Researcher: The binder covers a strand and parts of two helices on an anti-sigma factor antagonist from Solirubrobacter.

The target, possibly one domain of the protein, is: MTAEIEEGPVPVLHVRGELDLSTAPGLCGTVEQAASNRRVLIDLSDLSFCDSTGLRALVGAVREVEINGGRAALVVPPGGAMDRVLQLSGLGEFLHVAPSTDVALERLGA

The starting design, a 73-residue minibinder, is: SISLEAIRRGLLRPGSEPELIEESDEDKANFFLFLRDGDRPHLVAAREVPLEEAEEVRREFERIKNELKKELQ

Backbone model:
């Protein structure tokens, strides 16, 4: 798994590869680093694997940002694997999921 | 990779049924393995691979599904 921070008014964390038990701590740490300015977008469009442990870590990372007074949103392209996972799991309603960076920025900035 | 031990500790509930969903387009195959507890699905694992890798991944996901089915009997 790799996670790259794209700087901007709201940082975008690009997550690629596999999210599971071994990579979850790295995700959580990188999200915390990226959210230092209180807002972060987490882009999941290039994630190729996610299991139950990885999904829980993703939810936990978002909640940790919010507990610390920040705001996090997920960017999940429609029709991709993670879109389907969140739809079937019912978690899309409880996470701030957006189909694109532009939509996510609008929802975080308003 | 999918960890059967983590699944056994966290997701196995009596009456659950494993479900494997495969969805493909011209470039990629997606595999979704869920444990369904009544109407509530719980993710076991999801993987997206190029079509040329689909057969190997299908065998892995089918193996995991069958092991879960045995555990739930």
């Amino acid at each position: 798994m790799t996670a790259e921070i794209e700087e901007g008014p709201v940082p975008v964390l690009h997550v690629r590869g596999e999210l599971d038990l071994s990579t979850a701590p790295g995700l959580c740490g990188t999200v915390e680093q990226a959210a230092s300015n209180r807002r972060v977008l987490i882009d999941l469009s290039d994630l190729s694997f996610c299991d139950s442990t990885g999904l829980r870590a993703l939810v936990g990372a978002v909640r940790e940002v919010e507990i610390n007074g920040g705001r996090a949103a997920l960017v999940v392209p429609p029709g991709g694997a993670m879109d389907r996972v969140l739809q079937l799991s019912g978690l899309g309603e409880f996470l701030h999921v957006a189909p694109s960076t532009d939509v996510a920025l609008e929802r975080l900035g308003a | 990779s999918i960890s059967l031990e983590a699944i056994r500790r966290g997701l196995l509930r009596p009456g659950s049924e494993p479900e494997l969903i495969e969805e493909s387009d011209e470039d990629k195959a997606n595999f979704f393995l869920f444990l369904r507890d009544g109407d509530r699905p719980h993710l076991v694992a999801a993987r997206e691979v190029p079509l040329e890798e689909a057969e190997e991944v299908r065998r892995e996901f089918e193996r995991i599904k069958n092991e879960l089915k045995k555990e739930l009997q």

How do they meet?

Modeller: The binder's third strand pairs through backbone hydrogen bonds with target S48, C50 and S52. Its second strand lies against the target helix bearing A81, R84, V85 and L88. All structures and binding outcomes here are computer predictions, not measurements.

Researcher: Edits are to the binder, and the residues they touch are the target's. Each trial is compared with the parent, the best design so far. Take L43→V, V44→E and A46→V. L43 touches D51, L55 and V85, while the backbones of V44 and A46 bond to S52 and C50.

Modeller: Predicted binding is greatly reduced. Both backbone bonds survive and V46 adds packing on C50, A81 and V85, but V43 keeps only V85. The shorter reach at 43 or the new charge at 44 may be responsible.

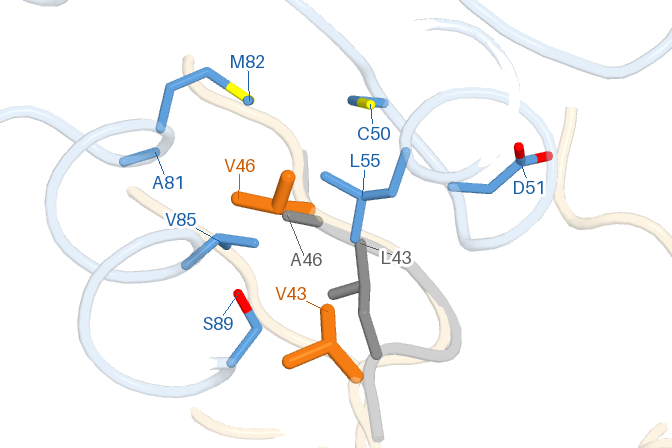
L43→V and A46→V near target C50, D51, L55 and V85, with old side chains gray, new ones orange and target residues blue. Here and below, any dashes link polar atoms that lie close in one sampled model; the text follows the consensus of the predictions, so the two can differ.

Researcher: What about A46→F with E55→D? A46 has its backbone bond to C50, and E55, in the binder's second helix, has no steady contact.

Modeller: This is expected to be a much weaker binder. No reliable bound structure emerges, so contacts cannot show which edit matters.

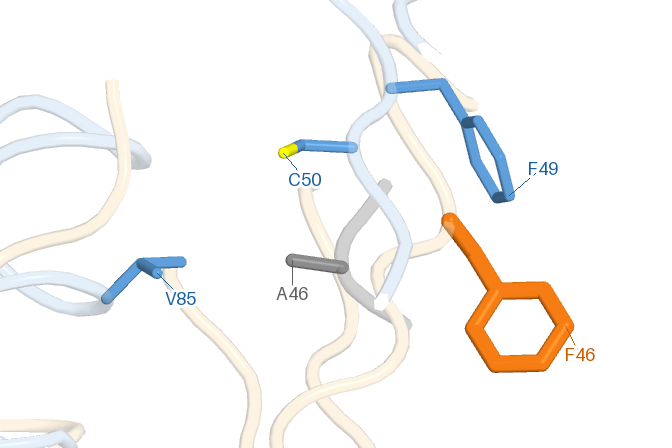
A46→F overlaid on the parent's pose, near target F49, C50 and V85.

Researcher: On the second strand, F32 rests on A81, R84 and V85, and F34 on L88. What do F32→Q and F34→A do?

Modeller: They make a far poorer predicted binder, with no trustworthy placement. Removing both rings probably leaves too little nonpolar surface against the target helix.

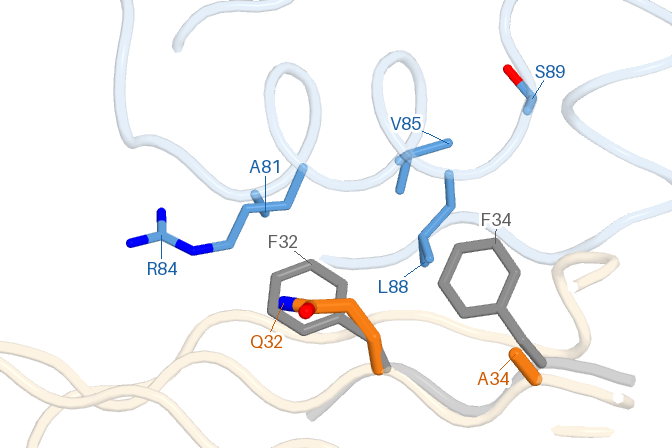
F32→Q and F34→A beside target A81, R84, V85 and L88.

Researcher: And S1→I with A45→P? S1 only brushes E18, D20, F49 and D51; third-strand A45 sits against F49 and D51.

Modeller: Predicted binding is sharply reduced, and the binding position is uncertain. Proline lacks a backbone NH and could distort the pairing strand, though its effect is not isolated.

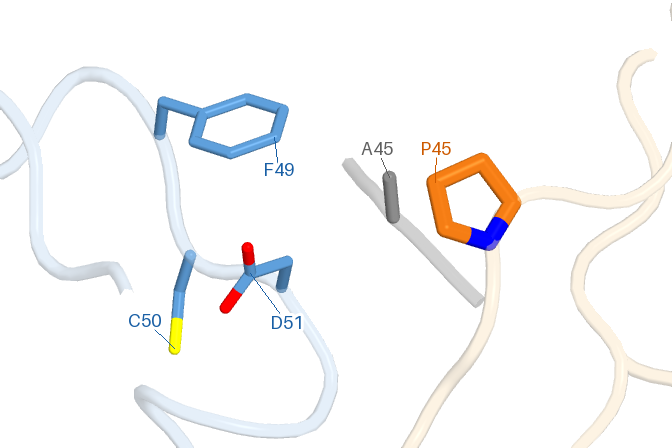
A45→P beside target F49, C50 and D51.

Researcher: Consider I2→V, V44→L and R47→K. I2 and R47 touch F49, R47 forms a salt bridge with E18, and V44 bonds to S52.

Modeller: The variant is a poorer predicted binder. The F49 contacts and backbone bond remain, but K47 makes no salt bridge and binder L43 leaves D51. Lysine keeps the charge yet may lack arginine's reach and bonding geometry.

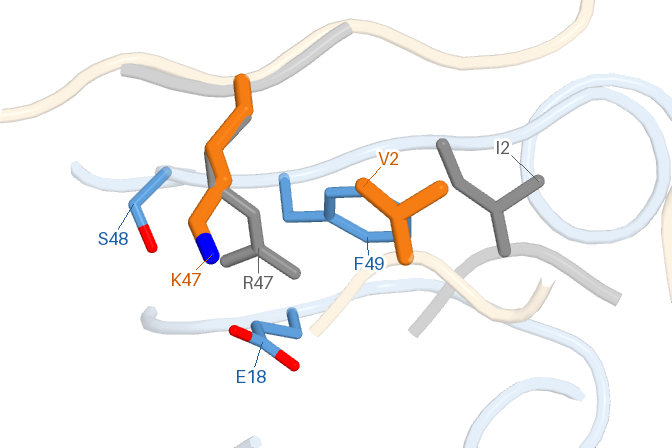
R47→K and I2→V near target E18 and F49.

Researcher: How does A46→F fare with E48→T? The old residues make backbone bonds to C50 and S48.

Modeller: Predicted binding is improved, and this becomes the parent. Both bonds persist, and F46 nestles against L47, F49, C50, A81, M82 and V85, although binder L43 loses D51. The ring plausibly fills a nonpolar pocket, while threonine suits a strand. Since A46→F fares badly alongside E55→D, the accompanying edit matters, and the ring cannot take sole credit.

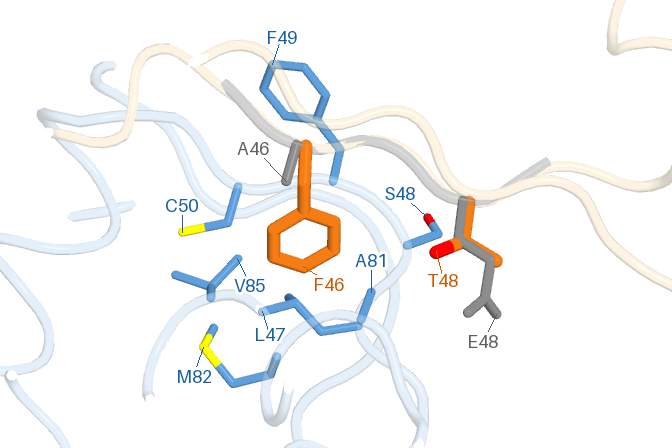
A46→F and E48→T among target L47, S48, F49, C50, M82 and V85.

Researcher: From there, take S1→G, F32→W and R47→W. S1 grazes E18 and F49, F32 covers A81, R84 and V85, and R47 holds E18 and F49.

Modeller: Expect a much weaker binder. W32 hydrogen-bonds to the backbone of A81 but loses V85, W47 keeps only F49, and G1 has no steady contact. Binder T48 also loses its backbone bond. The bulky rings may disturb the pairing, besides costing the salt bridge.

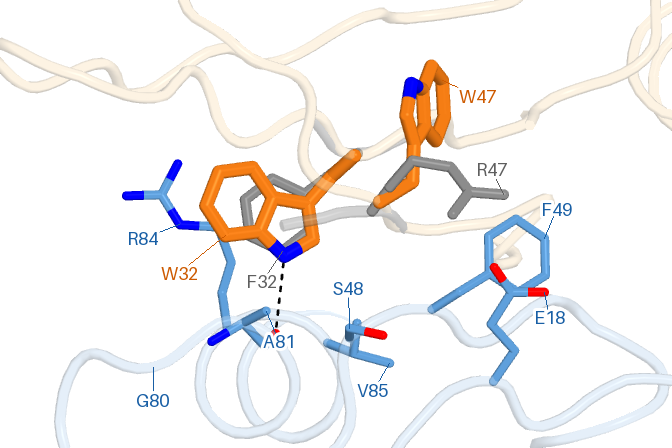
F32→W and R47→W near target E18, F49, A81 and R84.

Researcher: What of F46→L and R47→N? F46 occupies the pocket by C50, and R47 pairs with E18 and touches F49.

Modeller: Predicted binding is reduced. L46 retains the ring's contacts except L47, and N47 touches F49 without bridging to E18. A less filled pocket and the missing charge could both contribute.

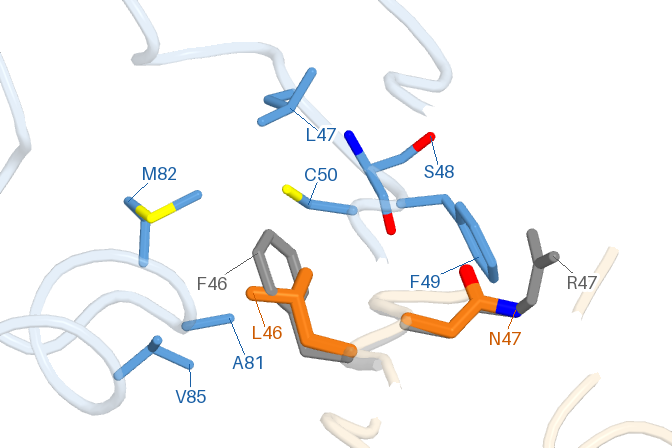
F46→L and R47→N near target L47, F49, C50 and M82.

Researcher: Then V44→Y and A45→N? V44 bonds to S52, and A45 touches F49 and D51.

Modeller: That is a much poorer predicted binder, with no dependable bound arrangement. Two larger side chains may unsettle the pairing strand, but there are no contacts to confirm it.

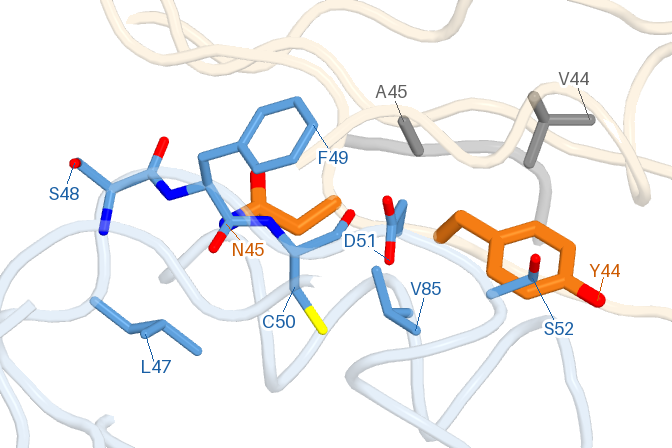
V44→Y and A45→N overlaid on the parent's pose, along target F49, C50, D51 and S52.

Researcher: Suppose F32→L joins V44→R and A45→I. F32 lies on A81, R84 and V85, V44 bonds to S52, and A45 meets F49 and D51.

Modeller: Predicted binding is heavily reduced. R44 and I45 preserve their predecessors' contacts, while L32 keeps only R84. Binder I2 leaves F49 and binder L11 leaves S52 as other contacts form, suggesting a shifted fit.

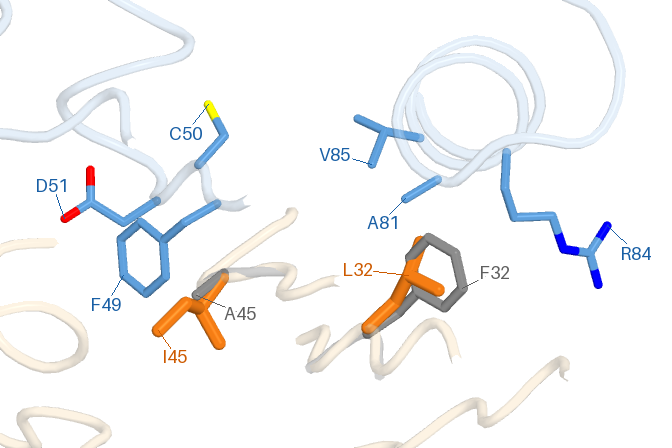
F32→L and A45→I near target F49, D51, A81 and R84.

Researcher: What happens with F32→W and F46→E? F32 lies on the target helix, and F46 sits in the pocket lined by L47, M82 and V85.

Modeller: A far weaker binder is expected, and its placement is unresolved. Burying a negative charge in that pocket is probably costly, though W32 may contribute too.

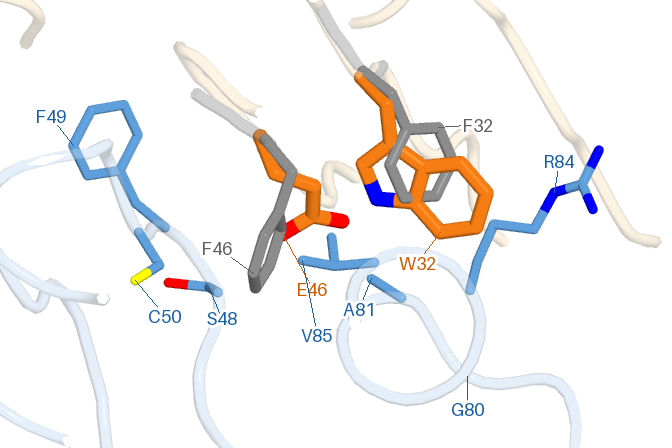
F32→W and F46→E overlaid on the parent's pose, near target F49, C50, A81 and V85.

Researcher: And F32→Q with F34→Y, replacing the rings on A81, R84, V85 and L88?

Modeller: Predicted binding is essentially unchanged, so the parent stays. Q32 touches A81 and R84, Y34 retains L88, and binder N30 gains A81. Position 32 apparently need not be aromatic. The contrast with Q32 plus A34 may reflect the bulk kept at 34, though this parent also has F46 and T48.

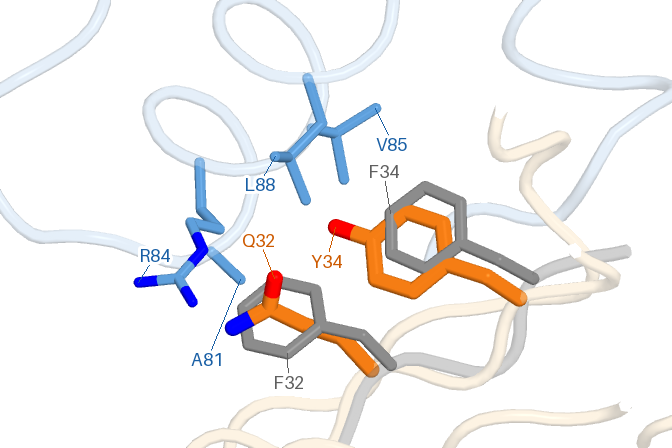
F32→Q and F34→Y against target A81, R84, V85 and L88.

Researcher: Take S1→A, E23→S and A45→N. S1 skims E18 and F49, first-strand E23 forms a salt bridge with R84, and A45 touches F49 and D51.

Modeller: This is expected to be a weaker binder. A1 grazes D20 and D51, N45 keeps alanine's contacts, and S23 hardly reaches R84. The lost salt bridge is a plausible cause, although binder L11 also leaves S52.

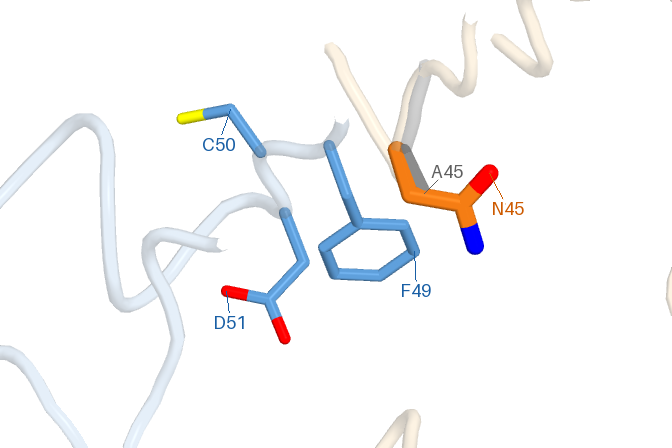
A45→N beside target F49, C50 and D51.

Researcher: How about L11→Y and F34→V? L11, in the first helix, touches S52, and F34 touches L88.

Modeller: Predicted binding stays about level, and neither edit is kept. Y11 hydrogen-bonds to S52, and V34 still meets L88. Binder I21, F32 and L43 gain contacts with L88, while contacts with target L47, L55 and A81 are lost. Gains and losses may cancel.

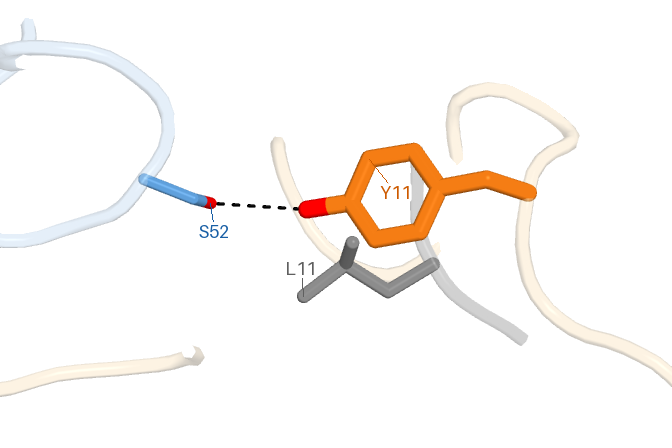
L11→Y beside target S52, with the parent overlaid on the new pose.

Researcher: Consider S16→M, F32→I and V57→A. F32 covers A81, R84 and V85; loop residue S16 and helix residue V57 have no steady contact.

Modeller: The result is a better predicted binder and the new parent. I32 keeps A81 and R84, binder F34 picks up V85, and binder N30 gains A81. Isoleucine favors strands and may let its neighbors settle against the helix. But similar contacts accompany L32 in a losing variant, so they do not explain the gain, and M16 or A57, still without steady contacts, could act indirectly.

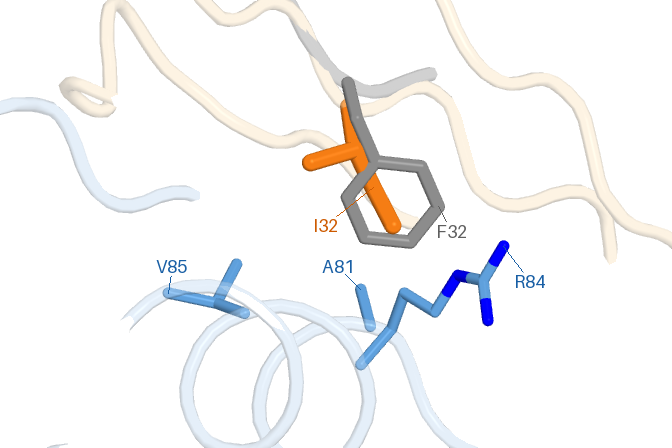
F32→I against target A81, R84 and V85.

Researcher: What about I21→M, R47→D and T48→S? First-strand I21 brushes R84 and L88, R47 holds E18 and F49, and T48 bonds to the backbone of target S48.

Modeller: Predicted binding is reduced. M21 now packs against R84 and L88, and the new serine keeps the backbone bond. D47 retains F49 but loses the salt bridge, and its negative charge near E18 probably outweighs the added packing.

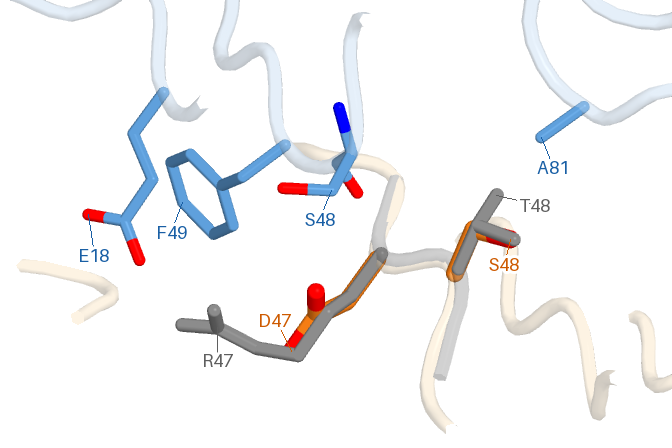
R47→D and T48→S near target E18, S48 and F49.

Researcher: Which design is best overall?

Modeller: The one carrying S16→M, F32→I, A46→F, E48→T and V57→A. It is expected to be a much stronger binder than the start, and its interface is confidently modelled.

Its sequence is: SISLEAIRRGLLRPGMEPELIEESDEDKANFILFLRDGDRPHLVAFRTVPLEEAEEARREFERIKNELKKELQ

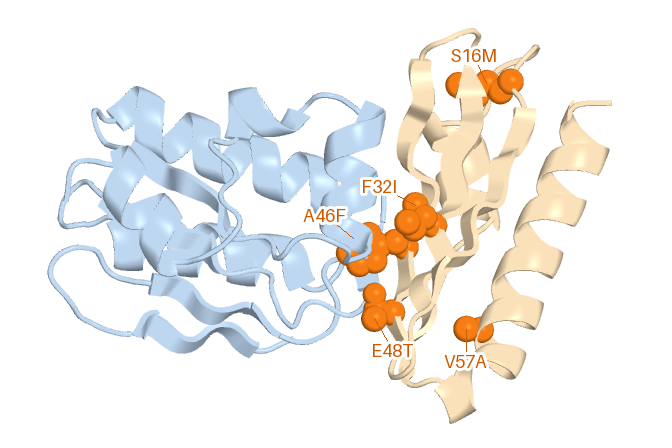
The final complex, with the target pale blue, the binder pale orange and side chains that differ from the start as orange spheres.

Researcher: What does this target want from a binder?

Modeller: The predictions favor a strand whose positions 44, 46 and 48 pair with target S52, C50 and S48. They favor phenylalanine at 46, together with threonine at 48, filling the pocket by target L47, M82 and V85. Binder R47 and E23 supply salt bridges to target E18 and R84; every replacement at 47 loses its bridge and accompanies weaker predicted binding.

Against the target helix, the best design has isoleucine at 32, phenylalanine at 34 and leucine at 43. Tyrosine or valine at 34, and glutamine at 32, are tolerated in some combinations.

The predictions argue against replacing binder V44 or A45, shortening L43, putting charge at 46, using tryptophan at 32, or stripping nonpolar bulk from 32 and 34 together. Because every trial combines edits, these preferences are inferences about individual positions.